Interface mutations in a nanobody designed against a THAP4-like protein

The target is the THAP4-like heme-binding beta-barrel domain-containing protein of Neptunitalea, or possibly one domain of it.

Target sequence: MSVTDVLLNDPEISFLTGTWEWRETKFVDSAAPLLVHYKRLANSKHTYHIHIAANGVILYLKDNEIFNEQEIIEIRKIQNIEANSLLLHVLEDNEPRIIEMQRLYLDDVMNVPYEFPYTKKDNGTYNWFYKVK

Starting nanobody, numbered sequentially along the chain: QVQLQESGGGLVQPGGSLRLSCAASGSISEILAGGWYRQTPGNQRELVATIVDDDFKIYADSLKGRFTISRENAENTVYLQMNSLKPEDTAIYYCKYLIRGADRRFGRYWGQGTQVTVSS

Structure prediction before any mutation:
């Protein structure tokens, strides 16, 4: 099935389409996991959005302006106890990348670990996005 | 090569309406997003509206619902309907597109600008 077909018709994938607003990032120190801190939209100078279109394009927005683009080549499902986890195989400027996106059980909340807006790899970095109507 | 052509600017009285158009031509595989910006002398360009697809439109808060962005799928054209125009809407209006070219590379393109003047 094409990327467009699954984004429109597969209920485990179709939740991705739409506009997602960044609201908070959780940082967890891997050496001391009780050390947790947050960055939140309420205390941020900037807004960040991800828009996922049914044609398989991902757009990244800062302050309502598009600054980065990716083309989805393939979406793989992975099983996760806590969330629907998807691996998105993308091209960014013709370079392959893998983006993880997780739907959380209780809300229309998407976790995008390590990718946007905060990318720190030596701590747990969990970027939480909420779908905007 | 991609070229943008704005049209529909001009002089209008307060309370009036204008419809701006921005047509894209050239080596285009797909238009991914379109938008309108405006600029007054001595100021930076400011976002007026952005459209990505039918489900995603963003407007500057200062417009108070007076402007509507739309796109024509078959014509590579983005429109800005401007209603209830005020003297403070006087500016040069620029369109901006994000386009996937025929070479499959993304490009950001600006129009040359069209003057909108709101005056009695």
């Amino acid at each position: 099935m094409s990327v467009t077909d699954v984004l429109l018709n597969d209920p485990e994938i179709s939740f991705l389409t739409g506009t997602w607003e960044w609201r908070e990032t959780k940082f967890v120190d891997s050496a001391a996991p009780l050390l947790v801190h947050y960055k939140r939209l309420a205390n941020s100078k900037h807004t960040y959005h991800i828009h996922i279109a049914a044609n398989g394009v991902i757009l990244y927005l800062k302050d309502n302006e598009i600054f980065n683009e990716q083309e989805i080549i393939e979406i793989r499902k992975i099983q996760n106890i806590e969330a629907n986890s998807l691996l998105l195989h993308v091209l960014e400027d013709n370079e392959p990348r893998i983006i993880e996106m997780q739907r959380l059980y209780l809300d229309d909340v998407m976790n995008v670990p390590y990718e946007f807006p905060y990318t720190k790899k030596d701590n747990g970095t969990y970027n939480w996005f909420y779908k905007v109507k | 090569q991609v070229q943008l052509q704005e049209s529909g600017g001009g002089l209008v009285q307060p309370g009036g309406s204008l419809r701006l158009s921005c047509a894209a031509s050239g080596s285009i595989s797909e238009i991914l997003a379109g938008g309108w910006y405006r600029q007054t002398p001595g100021n930076q360009r400011e976002l007026v509206a952005t459209i990505v697809d039918d489900d995603f439109k963003i407007y500057a808060d200062s417009l108070k619902g007076r402007f509507t962005i739309s796109r024509e799928n078959a014509e590579n054209t983005v429109y800005l309907q401007m209603n209830s125009l005020k003297p403070e809407d006087t500016a040069i209006y620029y369109c901006k597109y994000l386009i996937r070219g025929a070479d499959r590379r993304f490009g950001r393109y600006w129009g040359q600008g069209t003057q909108v003047t709101v005056s009695s």

All structures and outcomes described here are computed predictions, and none has been measured.

(1) With K96->Q/L98->G in place, the binder is predicted to bind far worse than the starting design, which remains the reference. In the binder's CDR3, L98 rests against target E69, while K96 has no stable contact. The variant cannot be placed reliably on the target. Glycine removes the packing side chain and may loosen the loop, although the two mutations cannot be judged separately.

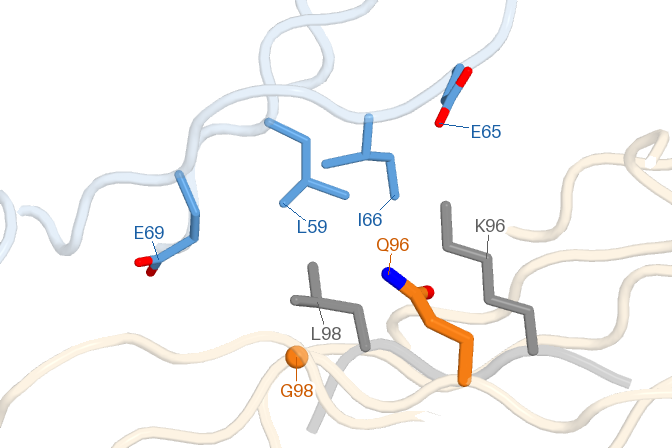
K96->Q/L98->G near target L59, E65, I66 and E69, with old side chains in gray, new ones in orange and target residues in blue. In every panel, a dashed line is a polar contact in that particular model; the description keeps to bonds found in a majority of the models.

(2) F106->N/R108->Y is predicted to be unfavorable for binding and is discarded. Both original CDR3 residues lie against target E69, and R108 also forms a salt bridge with it. The variant's binding geometry is uncertain, but giving up a broad aromatic face and a positive charge beside this acidic strand residue is a plausible cause.

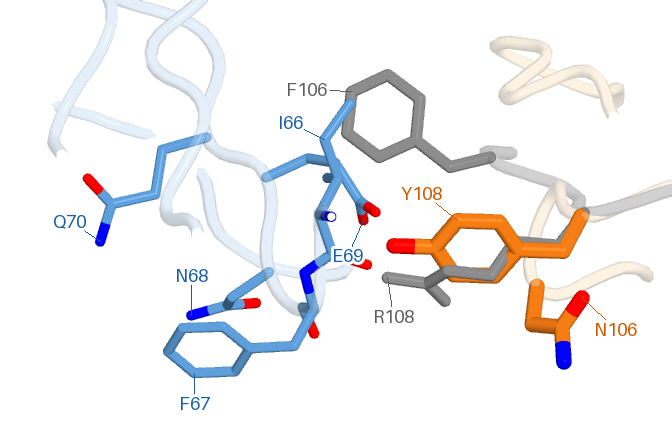
F106->N/R108->Y, with the variant laid onto the earlier pose, beside target residues I66 to Q70.

(3) For binding to the target, D103->S is computed to be neutral, and the reference is unchanged. Neither aspartate nor serine makes a lasting target contact from this CDR3 position, which probably explains why removing the charge matters so little.

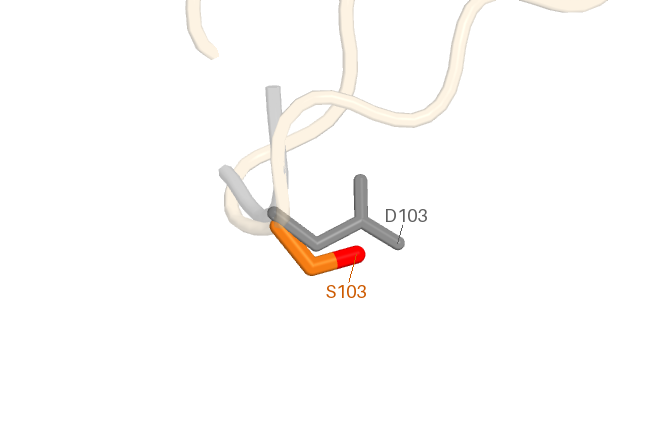
D103->S, with the old binder laid onto the new pose and no target residue close enough to be drawn.

(4) Carrying K96->I/L98->I, the binder is expected to bind better, and this variant becomes the reference. Locally little changes: binder position 96 still has no stable contact, and I98 meets target E69 as leucine does. The gains lie elsewhere. Binder L47 now touches target E65, while binder R100 reaches target E71 and hydrogen-bonds to the backbone of target N55. The beta-branched isoleucines may steady the base of CDR3 and so reposition its neighbors, but neither can be credited alone.

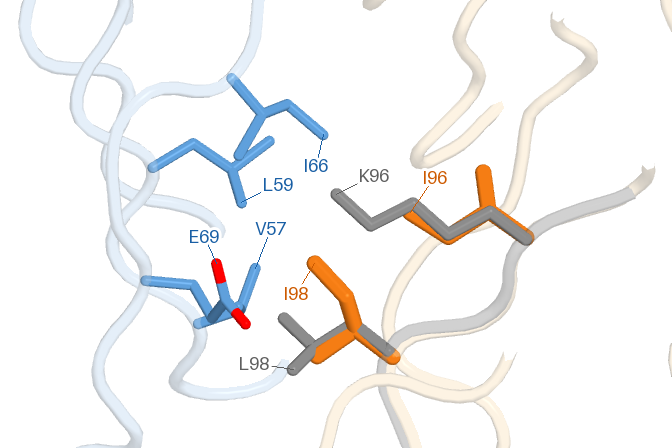
K96->I/L98->I, with the old binder laid onto the new pose, near target V57, L59, I66 and E69.

(5) The modelled effect of F56->Y/R108->H is unfavorable, so the reference stands. In CDR2, F56 contacts target H51, whereas Y56 also reaches target T19 and L61. In CDR3, H108 offers a hydrogen bond to target E69 in place of arginine's salt bridge and packing. Binder V52 and I98 gain contacts with target L59 and I66, respectively, but binder L32 and R100 lose their hydrogen bonds to target N55. The added packing apparently fails to repay the lost polar interactions.

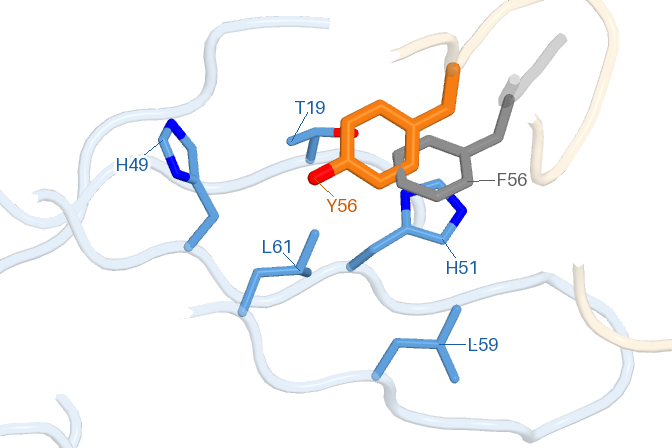
F56->Y beside target T19, H49, H51, L59 and L61.

(6) For predicted binding, F106->L/R108->H is strongly detrimental and is not retained. In the reference, binder F106 spreads over target E69, Q70, E71 and L91, with a backbone hydrogen bond to target N94, and binder R108 pairs with E69. No dependable arrangement emerges for the variant. Leucine is hydrophobic but lacks the flat ring, and histidine is shorter than arginine and mostly uncharged, so both may weaken the hold on this acidic strand.

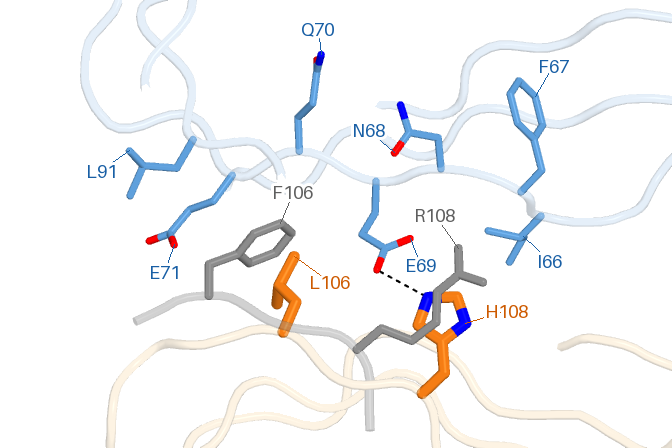
F106->L/R108->H beside target residues I66 to E71 and L91.

(7) With V52->L/I58->L, the binder is predicted to bind better, and both CDR2 mutations enter the reference. V52 only grazes target H51, A53, N55 and L59, whereas the longer L52 settles against H51. L58 keeps isoleucine's contact with target N64. The binder also shifts: its E30 hydrogen-bonds to target N55 and its framework Y37 to target E65, while its L32 leaves N55 and its F56 leaves H51. The benefit may come from this reseating as much as from either side chain.

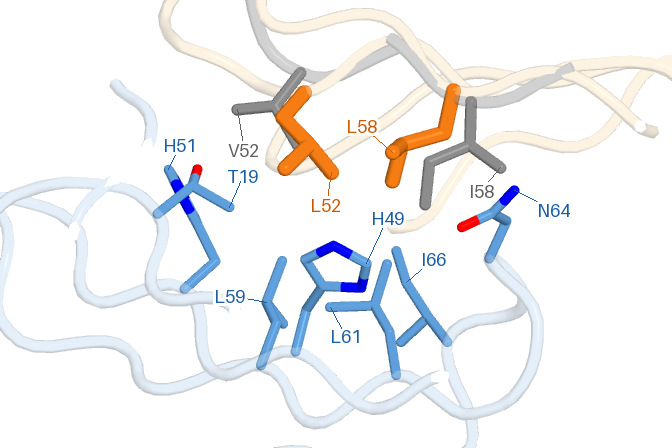
V52->L/I58->L, with the old binder laid onto the new pose, near target residues including H51, L59, L61 and N64.

(8) L52->A/F106->I is computed to be highly unfavorable, and the reference is kept. Binder L52 lies against target H51, and binder F106 covers target V57, E69, Q70 and E71. The variant has no well-defined placement. Alanine is probably too short to reach H51, and branched isoleucine may replace the ring poorly, so CDR2 and CDR3 could lose support together.

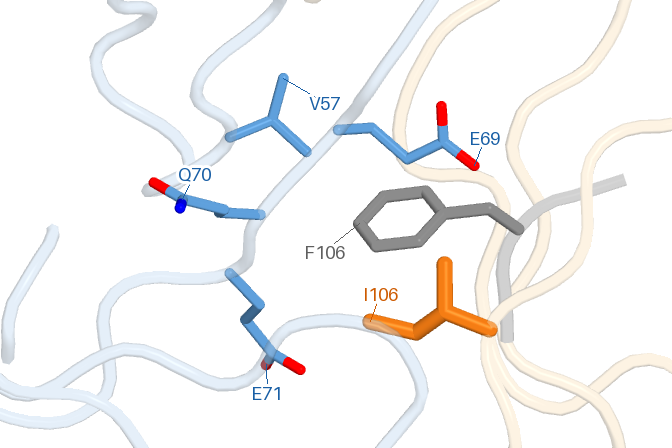
F106->I beside target V57, E69, Q70 and E71.

(9) For binding to the target, L58->S/R100->Q is predicted to be detrimental and is set aside. Binder S58 still touches target N64. Binder R100 bonds to the backbone of target N55, rests on V57 and forms a salt bridge with E71, whereas Q100 makes only a hydrogen bond to N55. Binder E30 also loses N55, although binder D54 gains contacts with target T19 and H51. The missing charge pair is a likely cost, but the smaller residue at 58 may contribute.

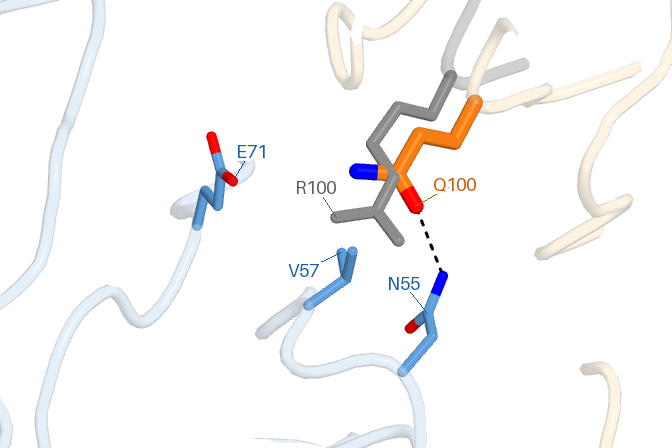
R100->Q beside target N55, V57 and E71.

(10) With D54->N alone, the binder is expected to bind better, and the mutation joins the reference. In CDR2, D54 lies against target K133. N54 preserves that contact, adds packing with target H51 and hydrogen-bonds to target T19. Asparagine is about the size of aspartate but is neutral and can donate hydrogen bonds, which seems to suit this site better than a negative charge despite the nearby lysine.

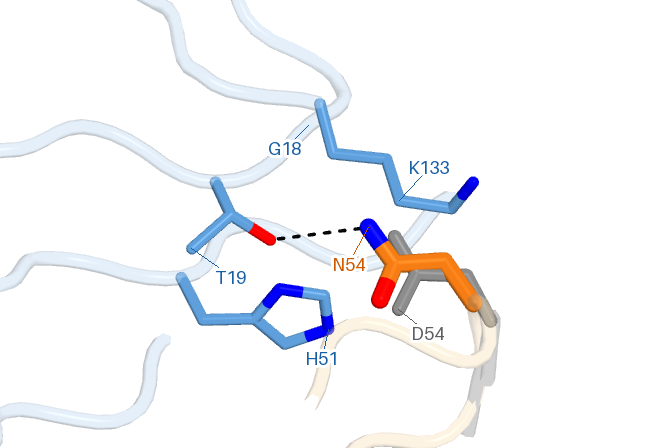
D54->N beside target G18, T19, H51 and K133.

(11) D53->R/L58->W is very unfavorable for modelled binding and is rejected. In the reference CDR2, D53 hydrogen-bonds to target H51 and L58 touches target N64, but the variant's contacts cannot be assigned with confidence. Arginine reverses the charge at 53 and both replacements add bulk, so a lost hydrogen bond, crowding or both could be responsible.

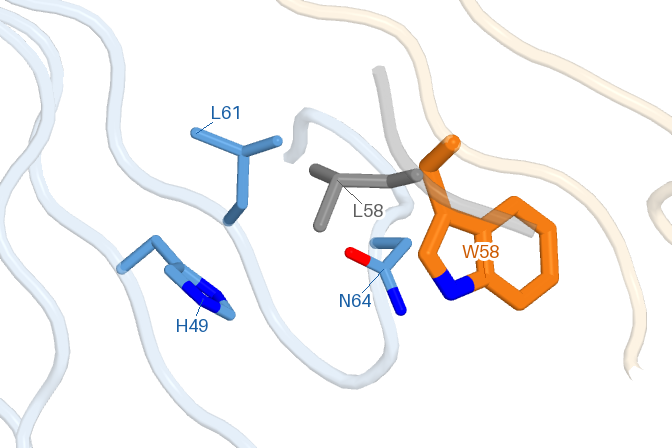
L58->W beside target H49, L61 and N64.

(12) For predicted binding, L58->D is detrimental, so leucine stays. Aspartate still contacts target N64, but the neighboring binder Y59 loses its backbone hydrogen bond to that residue. New packing of binder L52 with target L61 and binder F56 with target H49 does not compensate. This isolated mutation suggests that a short, charged side chain at 58 disturbs the alignment of CDR2 with the target loop.

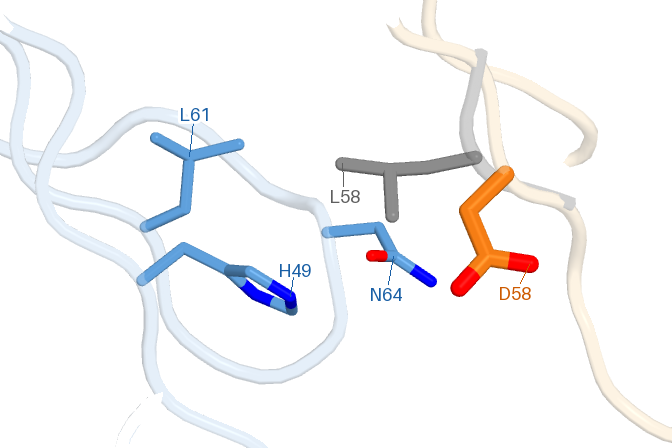
L58->D beside target H49, L61 and N64.

(13) With F56->Y/I98->V in place, the binder is predicted to bind about as well as the reference, which is retained. Either aromatic residue at binder position 56 lies against target T19, V132 and K133, and valine at 98 keeps isoleucine's contact with target I66. Both conservative changes appear tolerated. This points toward R108->H as the liability in step 5, although the pose has since shifted.

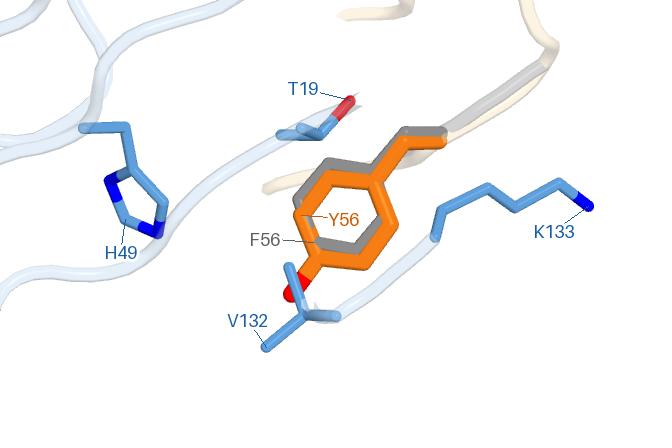
F56->Y beside target T19, H49, V132 and K133.

(14) The computed effect of L58->Q/Y59->D on binding is unfavorable, and neither mutation is carried forward. Binder Q58 maintains contact with target N64, but binder D59 only brushes it and lacks the backbone hydrogen bond made by Y59. Binder F56 gains target H49 and binder R100 adds packing with target N55. As in step 12, the decline accompanies loss of the main-chain bond, suggesting that these side chains help position the CDR2 backbone.

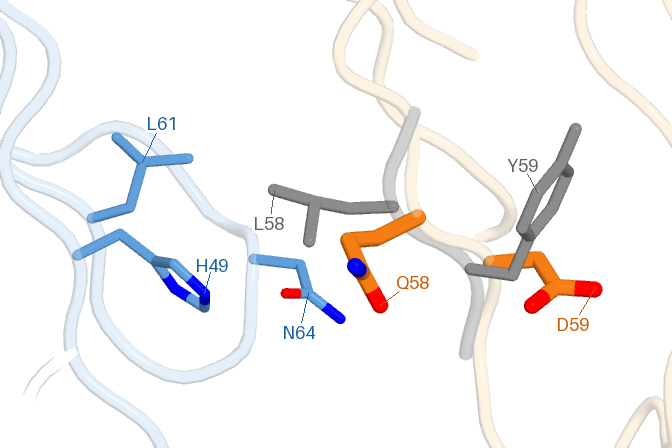
L58->Q/Y59->D beside target H49, L61 and N64.

(15) For binding to the target, D53->Q/R104->N is expected to be detrimental, leaving the reference unchanged. Binder position 53 exchanges its hydrogen bond to target H51 for one to target N55. In CDR3, R104 packs and forms a salt bridge with target E71, which the short, neutral N104 scarcely reaches. Either the redirected bond or the lost charge pair could explain the result.

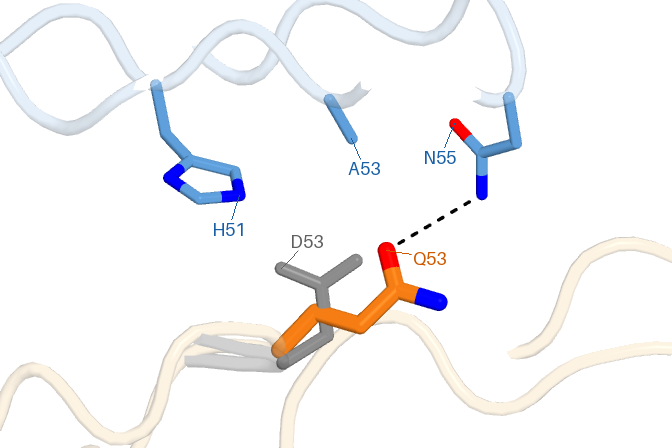
D53->Q beside target H51, A53 and N55.

The best design overall is the reference established in step 10. It carries V52->L/D54->N/I58->L/K96->I/L98->I, has a confidently modelled interface and is predicted to bind far better than the starting nanobody.

Final sequence: QVQLQESGGGLVQPGGSLRLSCAASGSISEILAGGWYRQTPGNQRELVATILDNDFKLYADSLKGRFTISRENAENTVYLQMNSLKPEDTAIYYCIYIIRGADRRFGRYWGQGTQVTVSS

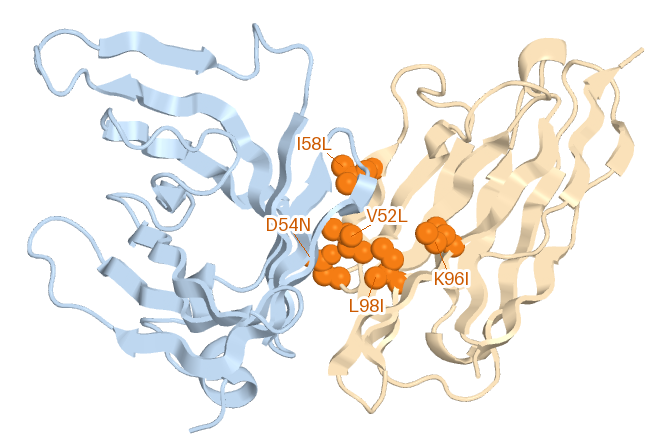
The whole final complex, with the target in pale blue, the binder in pale orange and the side chains that differ from the start as orange spheres.

The predictions favor a CDR3 that meets the target's acidic strand with long, positive side chains and an aromatic ring. Binder R100 and R104 pair with target E71, binder R108 pairs with target E69, and binder F106 covers target V57, E69 and Q70. Isoleucines at binder 96 and 98 are favored together, with valine apparently tolerated at 98 against target I66.

In CDR2, they favor leucine at 52 and aspartate at 53 against target H51, a neutral amide at 54 for target T19, and phenylalanine or tyrosine at 56 over target T19, V132 and K133. Leucine at 58 suits target N64 while preserving the backbone bond from binder Y59. Framework Y37 and L47 support this edge at target E65.

The changes to avoid are shortening or neutralizing the CDR3 arginines, removing the ring at 106, cutting back the side chains at 52 or 98, replacing D53, and placing polar, charged or very bulky residues at 58. Among these warnings, only that against aspartate at 58 rests on an isolated mutation, and the rest are inferred from pairs.